Editing a minibinder against a Nitrososphaera Roadblock protein

The target is a Roadblock/LAMTOR2 domain-containing protein from Nitrososphaera, or possibly one domain of it.

Target sequence: MPSTVDDFCQRILEIDRGIRFAGIASSSGRLIGFAYRKGLKPLLTKEESETAVLQSLMRMNMRATLEPKLGRTIYAYTLYGKVKRATIPIRESSRITHIFMISFDLGIKHEPIIRDRIIPRLDELFS

Starting minibinder, 64 residues: MTPFEQFQNGFVALLYSLKRAGDPPAEVERRLRAFFAESERRLGLELSYLYAGYARMVKDFLND

A model of the two together, with the target as the first chain:
């Protein structure tokens, strides 16, 4: 059964044809909803995806130790040879409760999409 | 593999081990502290500043 989070991730894909994947995981490491661009297959098993989420949470928690000096992490970005990926921490108060993960085709201007389209929608979903 | 990456991989393995074991909270805390102490000793890392965030991850993971 599709979840409310699955529907949200599908709507994120509709922002731009160059978005390949959107997903949300809880701070427990469980992927609670996601969507892939039509015609793309998941590359990872469920267990591999959970491990990848846990590793992403660990990296985000490490970034959080610098936040008293640098300010809150807005998003983390990685450029691969074939895709762009970003991770956005979702907080209740100061505690990370979820992470949002997204993949883009290389030619996409990811920054304005994240700043102007994705973050405001995430704020609404978790308000 | 860097020492920190070895620590991170070990932590993922610990999470699944803790979930399988189903230990009471006191034993979970003991195992987590032992993991941090052993990781610091074996890998030459300073990890204490991460403990609170990692403890919270354990709590969330086990309560899911």
């Amino acid at each position: 059964m599709p979840s409310t989070v699955d529907d949200f991730c599908q709507r994120i894909l509709e922002i731009d044809r160059g978005i390949r994947f959107a997903g949300i995981a809880s701070s427990s490491g469980r992927l609670i909803g996601f969507a892939y661009r039509k015609g793309l297959k998941p590359l990872l098993t469920k267990e591999e995806s959970e491990t990848a989420v846990l590793q992403s949470l660990m990296r985000m928690n490490m970034r959080a130790t610098l936040e008293p000096k640098l300010g809150r992490t807005i998003y983390a970005y990685t450029l691969y040879g074939k895709v762009k990926r970003a991770t956005i921490p979702i907080r209740e108060s100061s505690r990370i409760t979820h992470i949002f993960m997204i993949s883009f085709d290389l030619g996409i201007k990811h920054e304005p999409i994240i700043r102007d389209r994705i973050i405001p929608r995430l704020d609404e979903l978790f308000s | 593999m860097t020492p920190f990456e070895q620590f991170q991989n070990g932590f993922v393995a610990l999470l699944y081990s803790l979930k399988r074991a189903g230990d009471p909270p006191a034993e979970v805390e003991r195992r987590l502290r032992a993991f941090f102490a052993e990781s610091e000793r074996r890998l030459g890392l300073e990890l204490s500043y991460l403990y609170a965030g990692y403890a919270r991850m354990v709590k969330d993971f086990l309560n899911d």

The site on the target combines a helical stretch from E50 to T65, including hydrophobic L54, L57, M58 and M62, with a polar patch of loop residues S27, S28 and R30 and strand residue R95. The binder meets it with its first and third helices and its tail.

All structures and outcomes here come from computational predictions of the interface, and none is measured. Each design is compared with the parent sequence, meaning the best one so far. Edited positions always belong to the binder.

Design 1 changes N to E at position 9, where the first-helix asparagine hydrogen-bonds to target Q55. Is it expected to bind better or worse than the parent sequence?

Prediction: Neither; about the same. E9 has no steady contact, while binder Y16 trades packing on target L54 for a hydrogen bond to E50. The bond to Q55 seems dispensable, and the parent sequence stays.

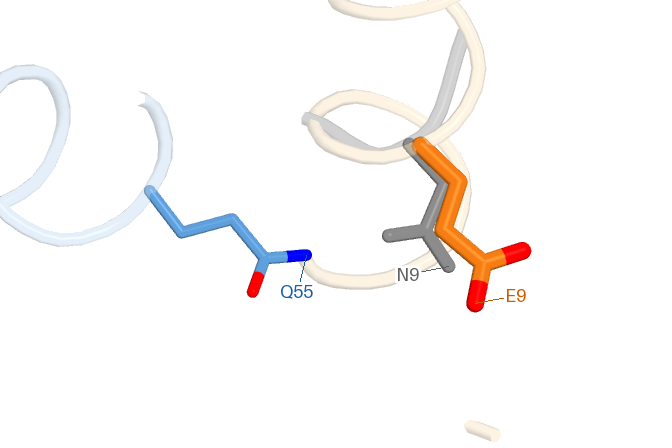
N to E at position 9 near target Q55, with the old side chain gray, the new one orange and target residues blue. Dashes in these pictures mark polar contacts in a single prediction; the discussion ignores those that don't recur across predictions.

Design 2 changes Q to K at position 8, a first-helix residue resting against target M58. Would that help or hurt the modelled interaction?

Prediction: Hurt, badly. The binder has no reliable placement. Target R59 is nearby, so repulsion between positive charges is a plausible cause.

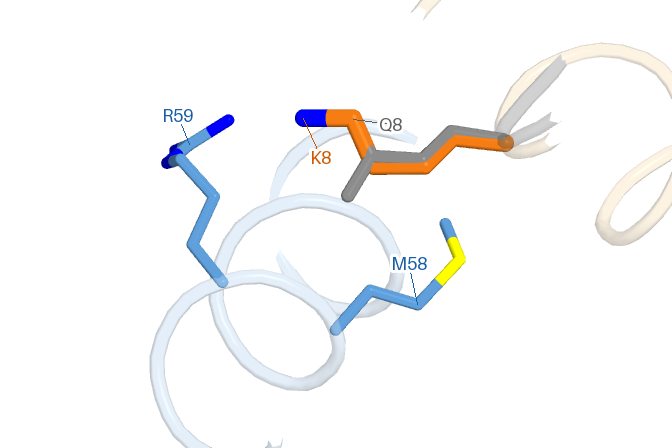
Q to K at position 8, overlaid on the parent's pose, with target M58 and R59.

Design 3 changes R to Q at position 56, where the third-helix arginine lies against another arginine, target R95. Should we expect less or more avid binding?

Prediction: More avid. Q56 still touches R95, probably benefiting from the removal of a like charge. Elsewhere, binder V12 and Y16 lose their packing on target L54, and Y16 bonds to target E50. This becomes the parent sequence.

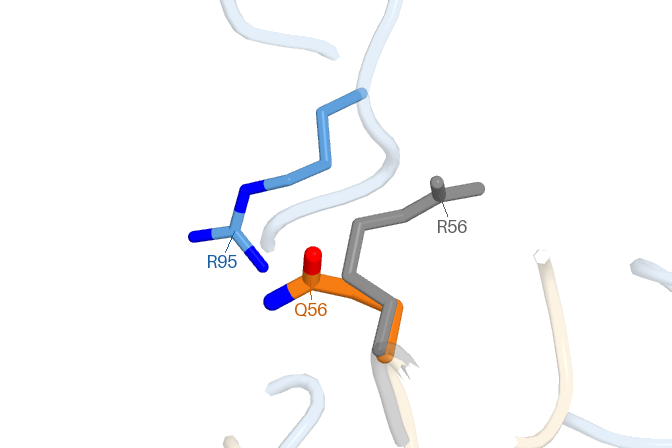
R to Q at position 56 beside target R95.

Design 4 changes Q to W at position 56, replacing the glutamine against target R95. Does this do anything to predicted binding?

Prediction: Yes, it weakens it greatly. No dependable pose emerges. The bulky ring may be hard to accommodate here.

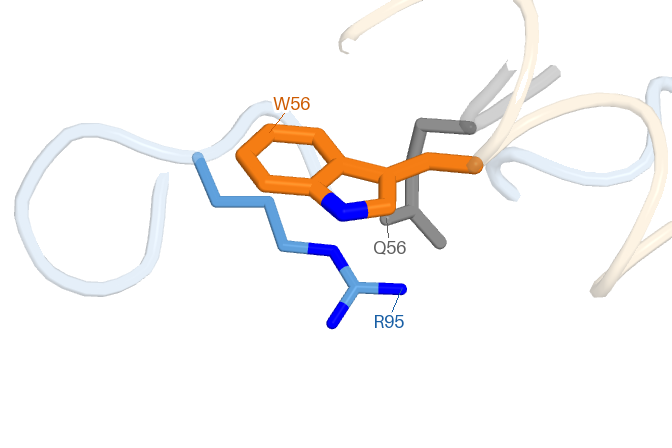
Q to W at position 56 beside target R95.

Design 5 pairs F to L at position 4 with Q to W at position 56. The old residues touch target M62 and R95, respectively. Is predicted binding better or worse?

Prediction: Worse than the parent sequence. L4 and W56 keep those same partners, so the contacts don't explain the loss. Tryptophan is the likelier cause, since it does even worse alone.

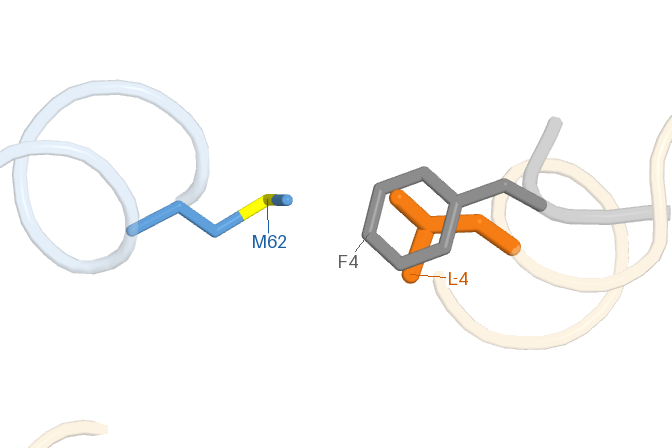
F to L at position 4 beside target M62.

Design 6 changes D to Q at position 60. This third-helix aspartate nestles against target S27 and S28, hydrogen-bonds to S27 and forms a salt bridge with R95. Would the edit help or hurt the computed interaction?

Prediction: Hurt, by a wide margin. The binder's position becomes uncertain. Glutamine is both longer and uncharged, and either difference could matter.

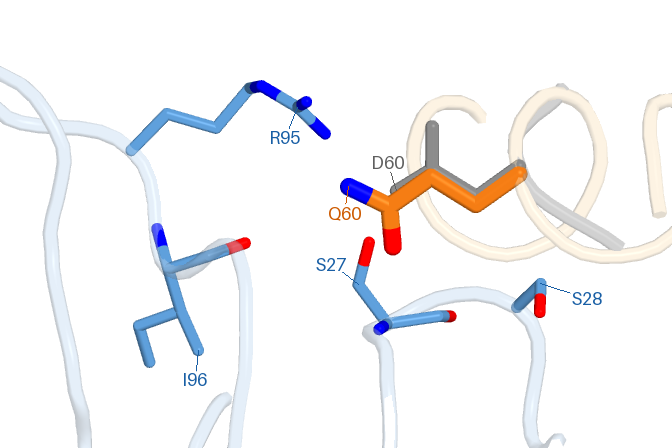
D to Q at position 60, overlaid on the parent's pose, with target S27, S28 and R95.

Design 7 combines F to M at position 4 with V to I at position 12. In the first helix, F4 lies on target M62, while V12 only grazes target T51 and M58. Is it expected to bind less or more avidly?

Prediction: More avidly. M4 stays on M62, and I12 packs against M58. Isoleucine's extra carbon may fill a gap, though neither edit is tested alone. Both enter the parent sequence.

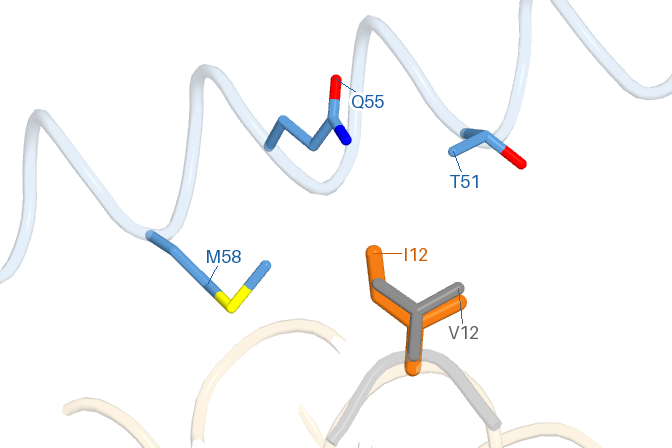
V to I at position 12 with target T51, Q55 and M58.

Design 8 changes D to E at position 60, lengthening the acid that meets target S27, S28 and R95. Does that affect modelled binding at all?

Prediction: Yes, it weakens it sharply. E60 keeps the hydrogen bond, packing and salt bridge, though binder M57 loses touch with target N61. The contacts hardly explain so large a drop; perhaps the longer side chain fits only under strain.

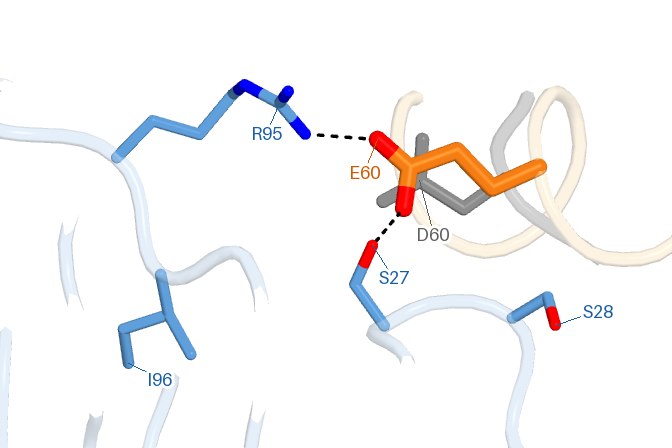
D to E at position 60 with target S27, S28 and R95.

Design 9 changes D to T at position 60, again replacing the partner of target S27, S28 and R95. Should we expect better or worse binding?

Prediction: Far worse. The complex has no trustworthy arrangement. Threonine is neutral and branches near the backbone, so it probably cannot reproduce aspartate's charge or shape.

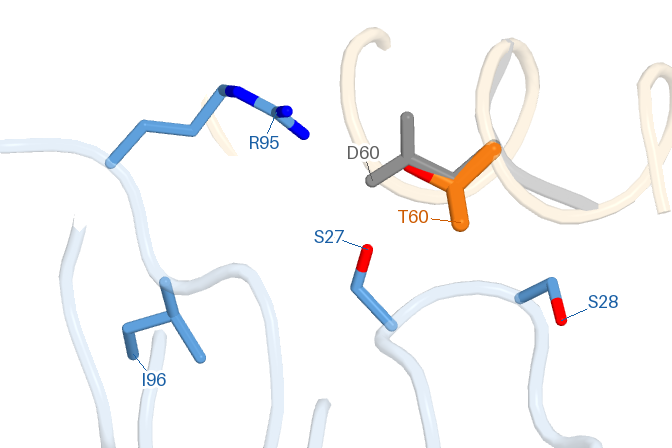
D to T at position 60, overlaid on the parent's pose, with target S27, S28 and R95.

Design 10 changes Y to N at position 16. In the current parent sequence, this first-helix tyrosine lies against target E50 and L54 and hydrogen-bonds to E50. Would the edit help or hurt predicted binding?

Prediction: Hurt. N16 makes no lasting contact with the target. Asparagine can form hydrogen bonds, but it seems too short to reach.

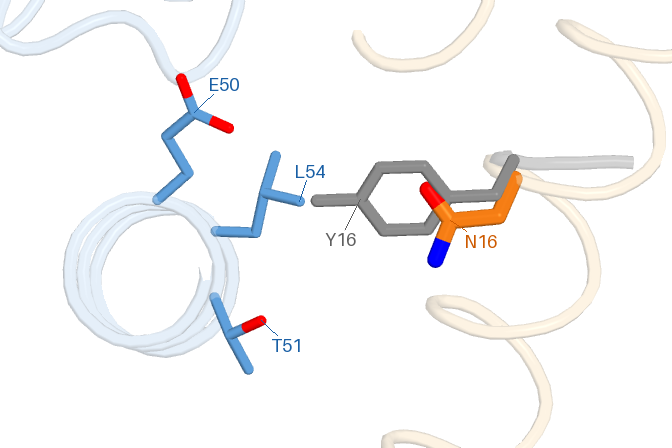
Y to N at position 16 with target E50, T51 and L54.

Design 11 changes D to H at both positions 60 and 64. Binder D60 meets target S27, S28 and R95, while D64, in the tail, hydrogen-bonds to target S28 and forms a salt bridge with R30. Is modelled binding less or more avid?

Prediction: Much less avid. No convincing pose appears. Histidines are larger and mostly neutral, probably poor partners for these arginines, but the loss cannot be assigned to either edit.

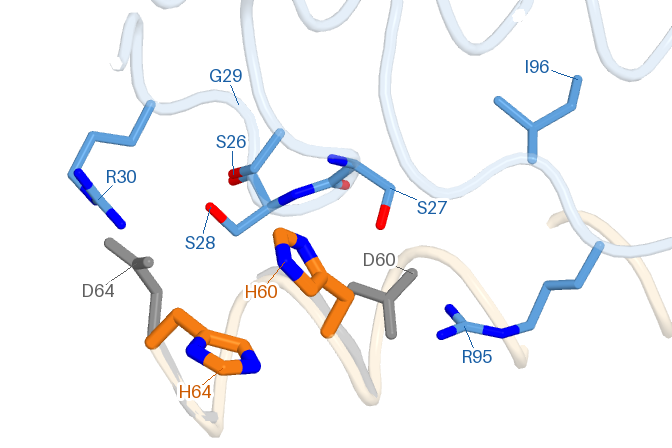
D to H at positions 60 and 64, overlaid on the parent's pose, with target S27, S28, R30 and R95.

Design 12 changes F to P at position 61, where the third-helix phenylalanine rests on target L54. Does this alter computed binding?

Prediction: Yes, it weakens it severely. The binder cannot be placed with confidence. Proline removes the aromatic ring and lacks a backbone hydrogen-bond donor, so it may also distort the helix beside binder D60.

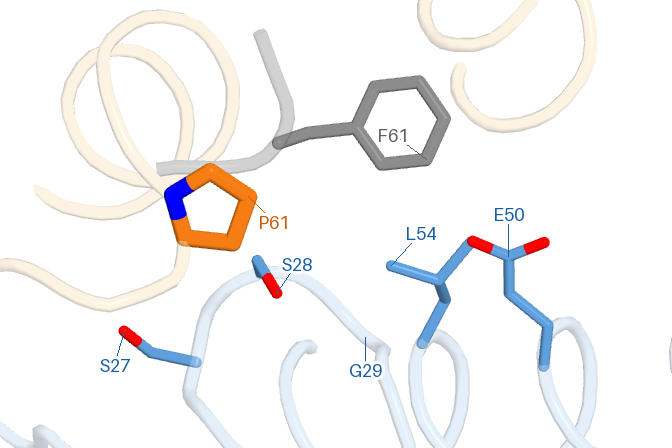
F to P at position 61, overlaid on the parent's pose, with target S27, S28 and L54.

Design 13 changes L to K at position 15, a first-helix contact with target L54. Is it predicted to bind better or worse?

Prediction: Far worse, with no reliable pose. The likely cost is putting a charge where hydrophobic side chains meet.

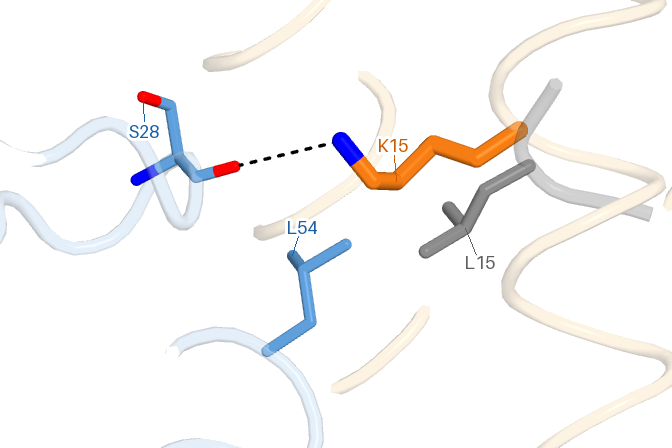
L to K at position 15 with target S28 and L54.

Design 14 changes D to N at position 60, putting an amide in place of the acid beside target S27, S28 and R95. Would that help or hurt the modelled interaction?

Prediction: Hurt, heavily. N60 keeps the serine contacts, hydrogen bond included, but loses the salt bridge. This suggests that charge matters, while the glutamate design suggests that length does too.

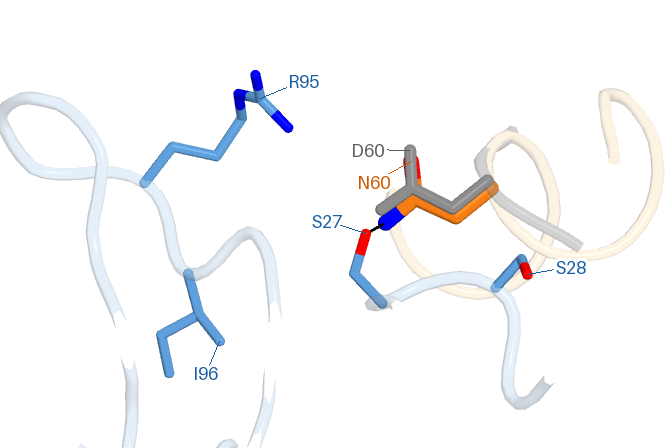
D to N at position 60 with target S27, S28 and R95.

Design 15 changes M to V at position 57, where the third-helix methionine spans target L57, M58 and N61. Should we expect less or more avid binding?

Prediction: Less avid. V57 only brushes target L54 and N61. Short, branched valine apparently lacks methionine's reach.

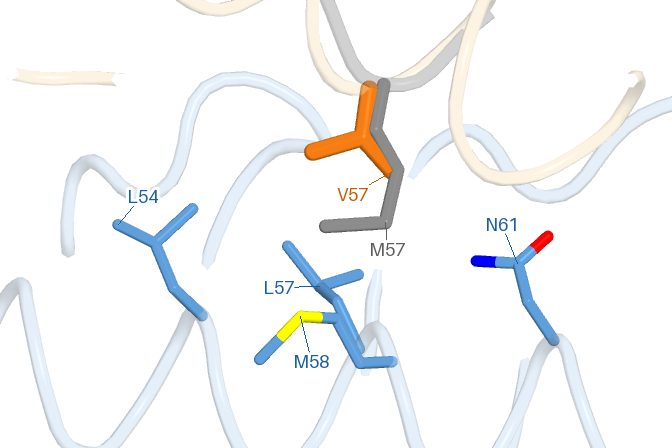
M to V at position 57 with target L54, L57, M58 and N61.

Design 16 changes Q to E at position 8, where glutamine sits against target M58. Does it make any difference to predicted binding?

Prediction: Yes, it strengthens it. E8 keeps that packing and adds a salt bridge to target R59, a likely reason that also fits lysine's poor showing. Binder Y54 gains contact with target M62 and a hydrogen bond to the M58 backbone, while binder Y16 loses its bond to target E50. The edit joins the parent sequence.

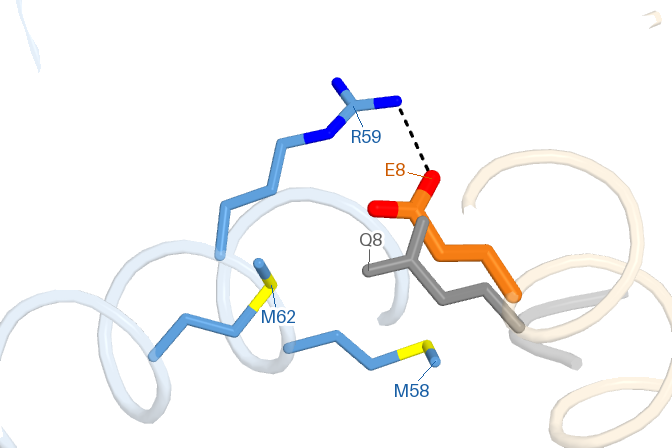
Q to E at position 8 with target M58, R59 and M62.

Design 17 changes Y to F at position 54. This third-helix tyrosine touches target M58, N61 and M62 and hydrogen-bonds to the M58 backbone. Is computed binding better or worse?

Prediction: Better. F54 keeps M58 and M62 but gives up N61 and the hydrogen bond. Binder E8 now reaches target M62, and binder M57 shifts from target N61 to L54. Burying the hydroxyl may cost more than its bond repays. This edit is carried forward.

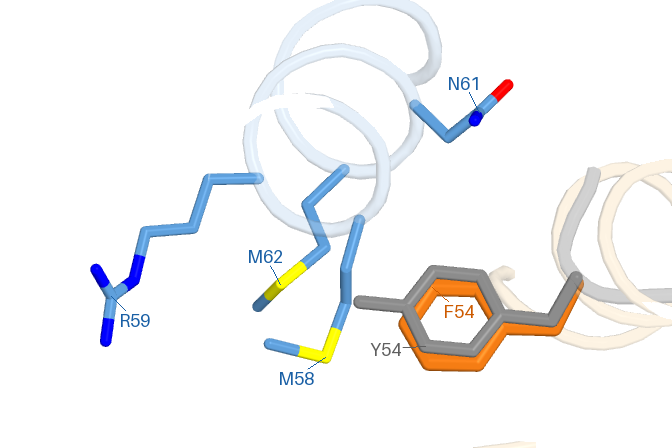
Y to F at position 54 with target M58, N61 and M62.

Design 18 changes F to V at position 11, where the first-helix ring leans on target M58. Would this help or hurt the predicted interaction?

Prediction: Hurt. V11 still touches M58, but binder Y16 loses a hydrogen bond to target T51, and binder M57 slips off target L54. The larger ring may support the surrounding packing.

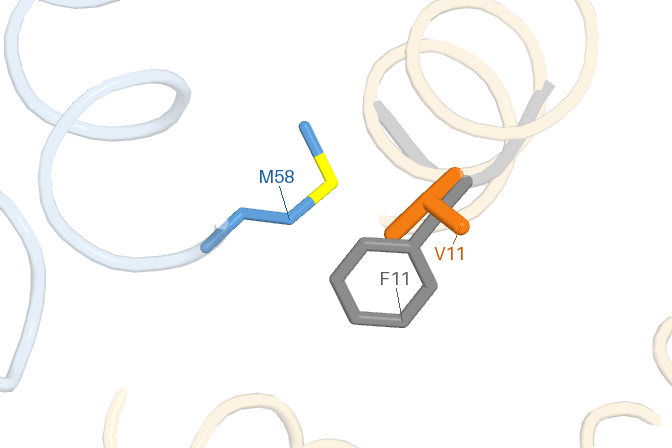
F to V at position 11 beside target M58.

Design 19 combines G to T at position 53 with M to V at position 57. In the third helix, G53 scarcely reaches target N61, while M57 covers target L54, L57 and M58. Is it expected to bind less or more avidly?

Prediction: Less avidly. Both new residues settle against N61, while binder I12, L15 and Y49 lose their packing on target M58, L54 and T65, respectively. Valine alone also hurts in design 15, so it may account for the drop; threonine's part is unclear.

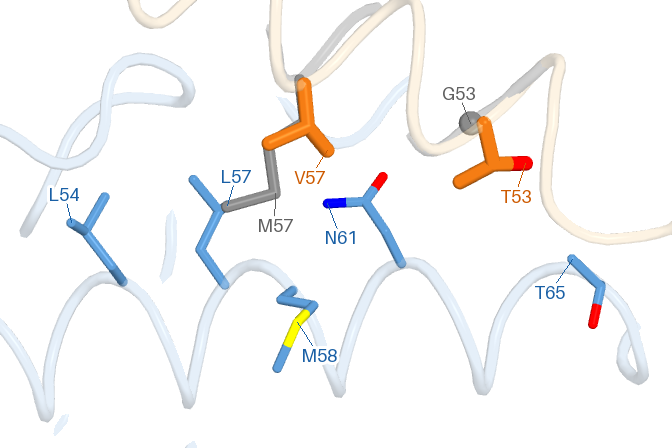
G to T at position 53 and M to V at position 57, with target L54, L57, M58, N61 and T65.

The best overall is design 17, which ranks far above the start and has a confidently predicted interface. It carries F to M at position 4, Q to E at 8, V to I at 12, Y to F at 54 and R to Q at 56.

Final sequence: MTPMEQFENGFIALLYSLKRAGDPPAEVERRLRAFFAESERRLGLELSYLYAGFAQMVKDFLND

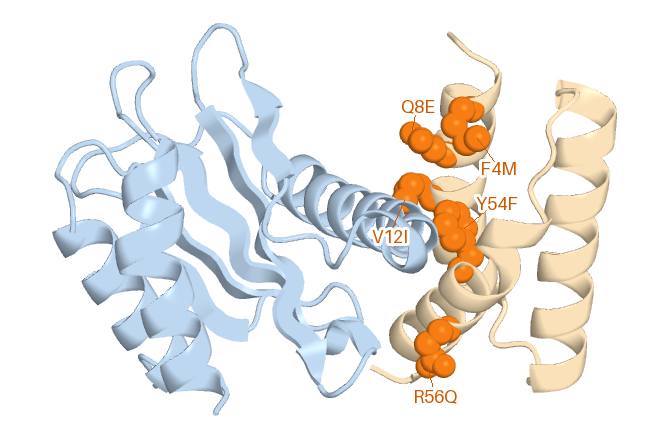
The final complex, with the target pale blue, the binder pale orange and side chains that differ from the start as orange spheres.

The predictions favor broad hydrophobic cover over target L54, L57, M58 and M62, supplied by binder M4, F11, I12, L15, L50, F54, M57 and F61. Reach appears to matter: phenylalanine at 11 and methionine at 57 outrank valine, and tyrosine at 16, which ends up bonded to target T51, outranks asparagine. Position 54 does better without a hydroxyl, while M4 and I12 are supported only as a pair.

Around that core, the predictions favor side chains suited to the target's arginines: glutamate at 8 for R59, neutral glutamine at 56 beside R95, and probably aspartate at 64 for R30, though that position is never edited alone. Aspartate at 60 far outranks every replacement tried, even though the final model retains its hydrogen bond to target S27 without the salt bridge to R95. The choices to avoid, on these predictions, are positive charge at binder positions 8, 15 and 56, tryptophan at 56, proline at 61, and even conservative edits at 60.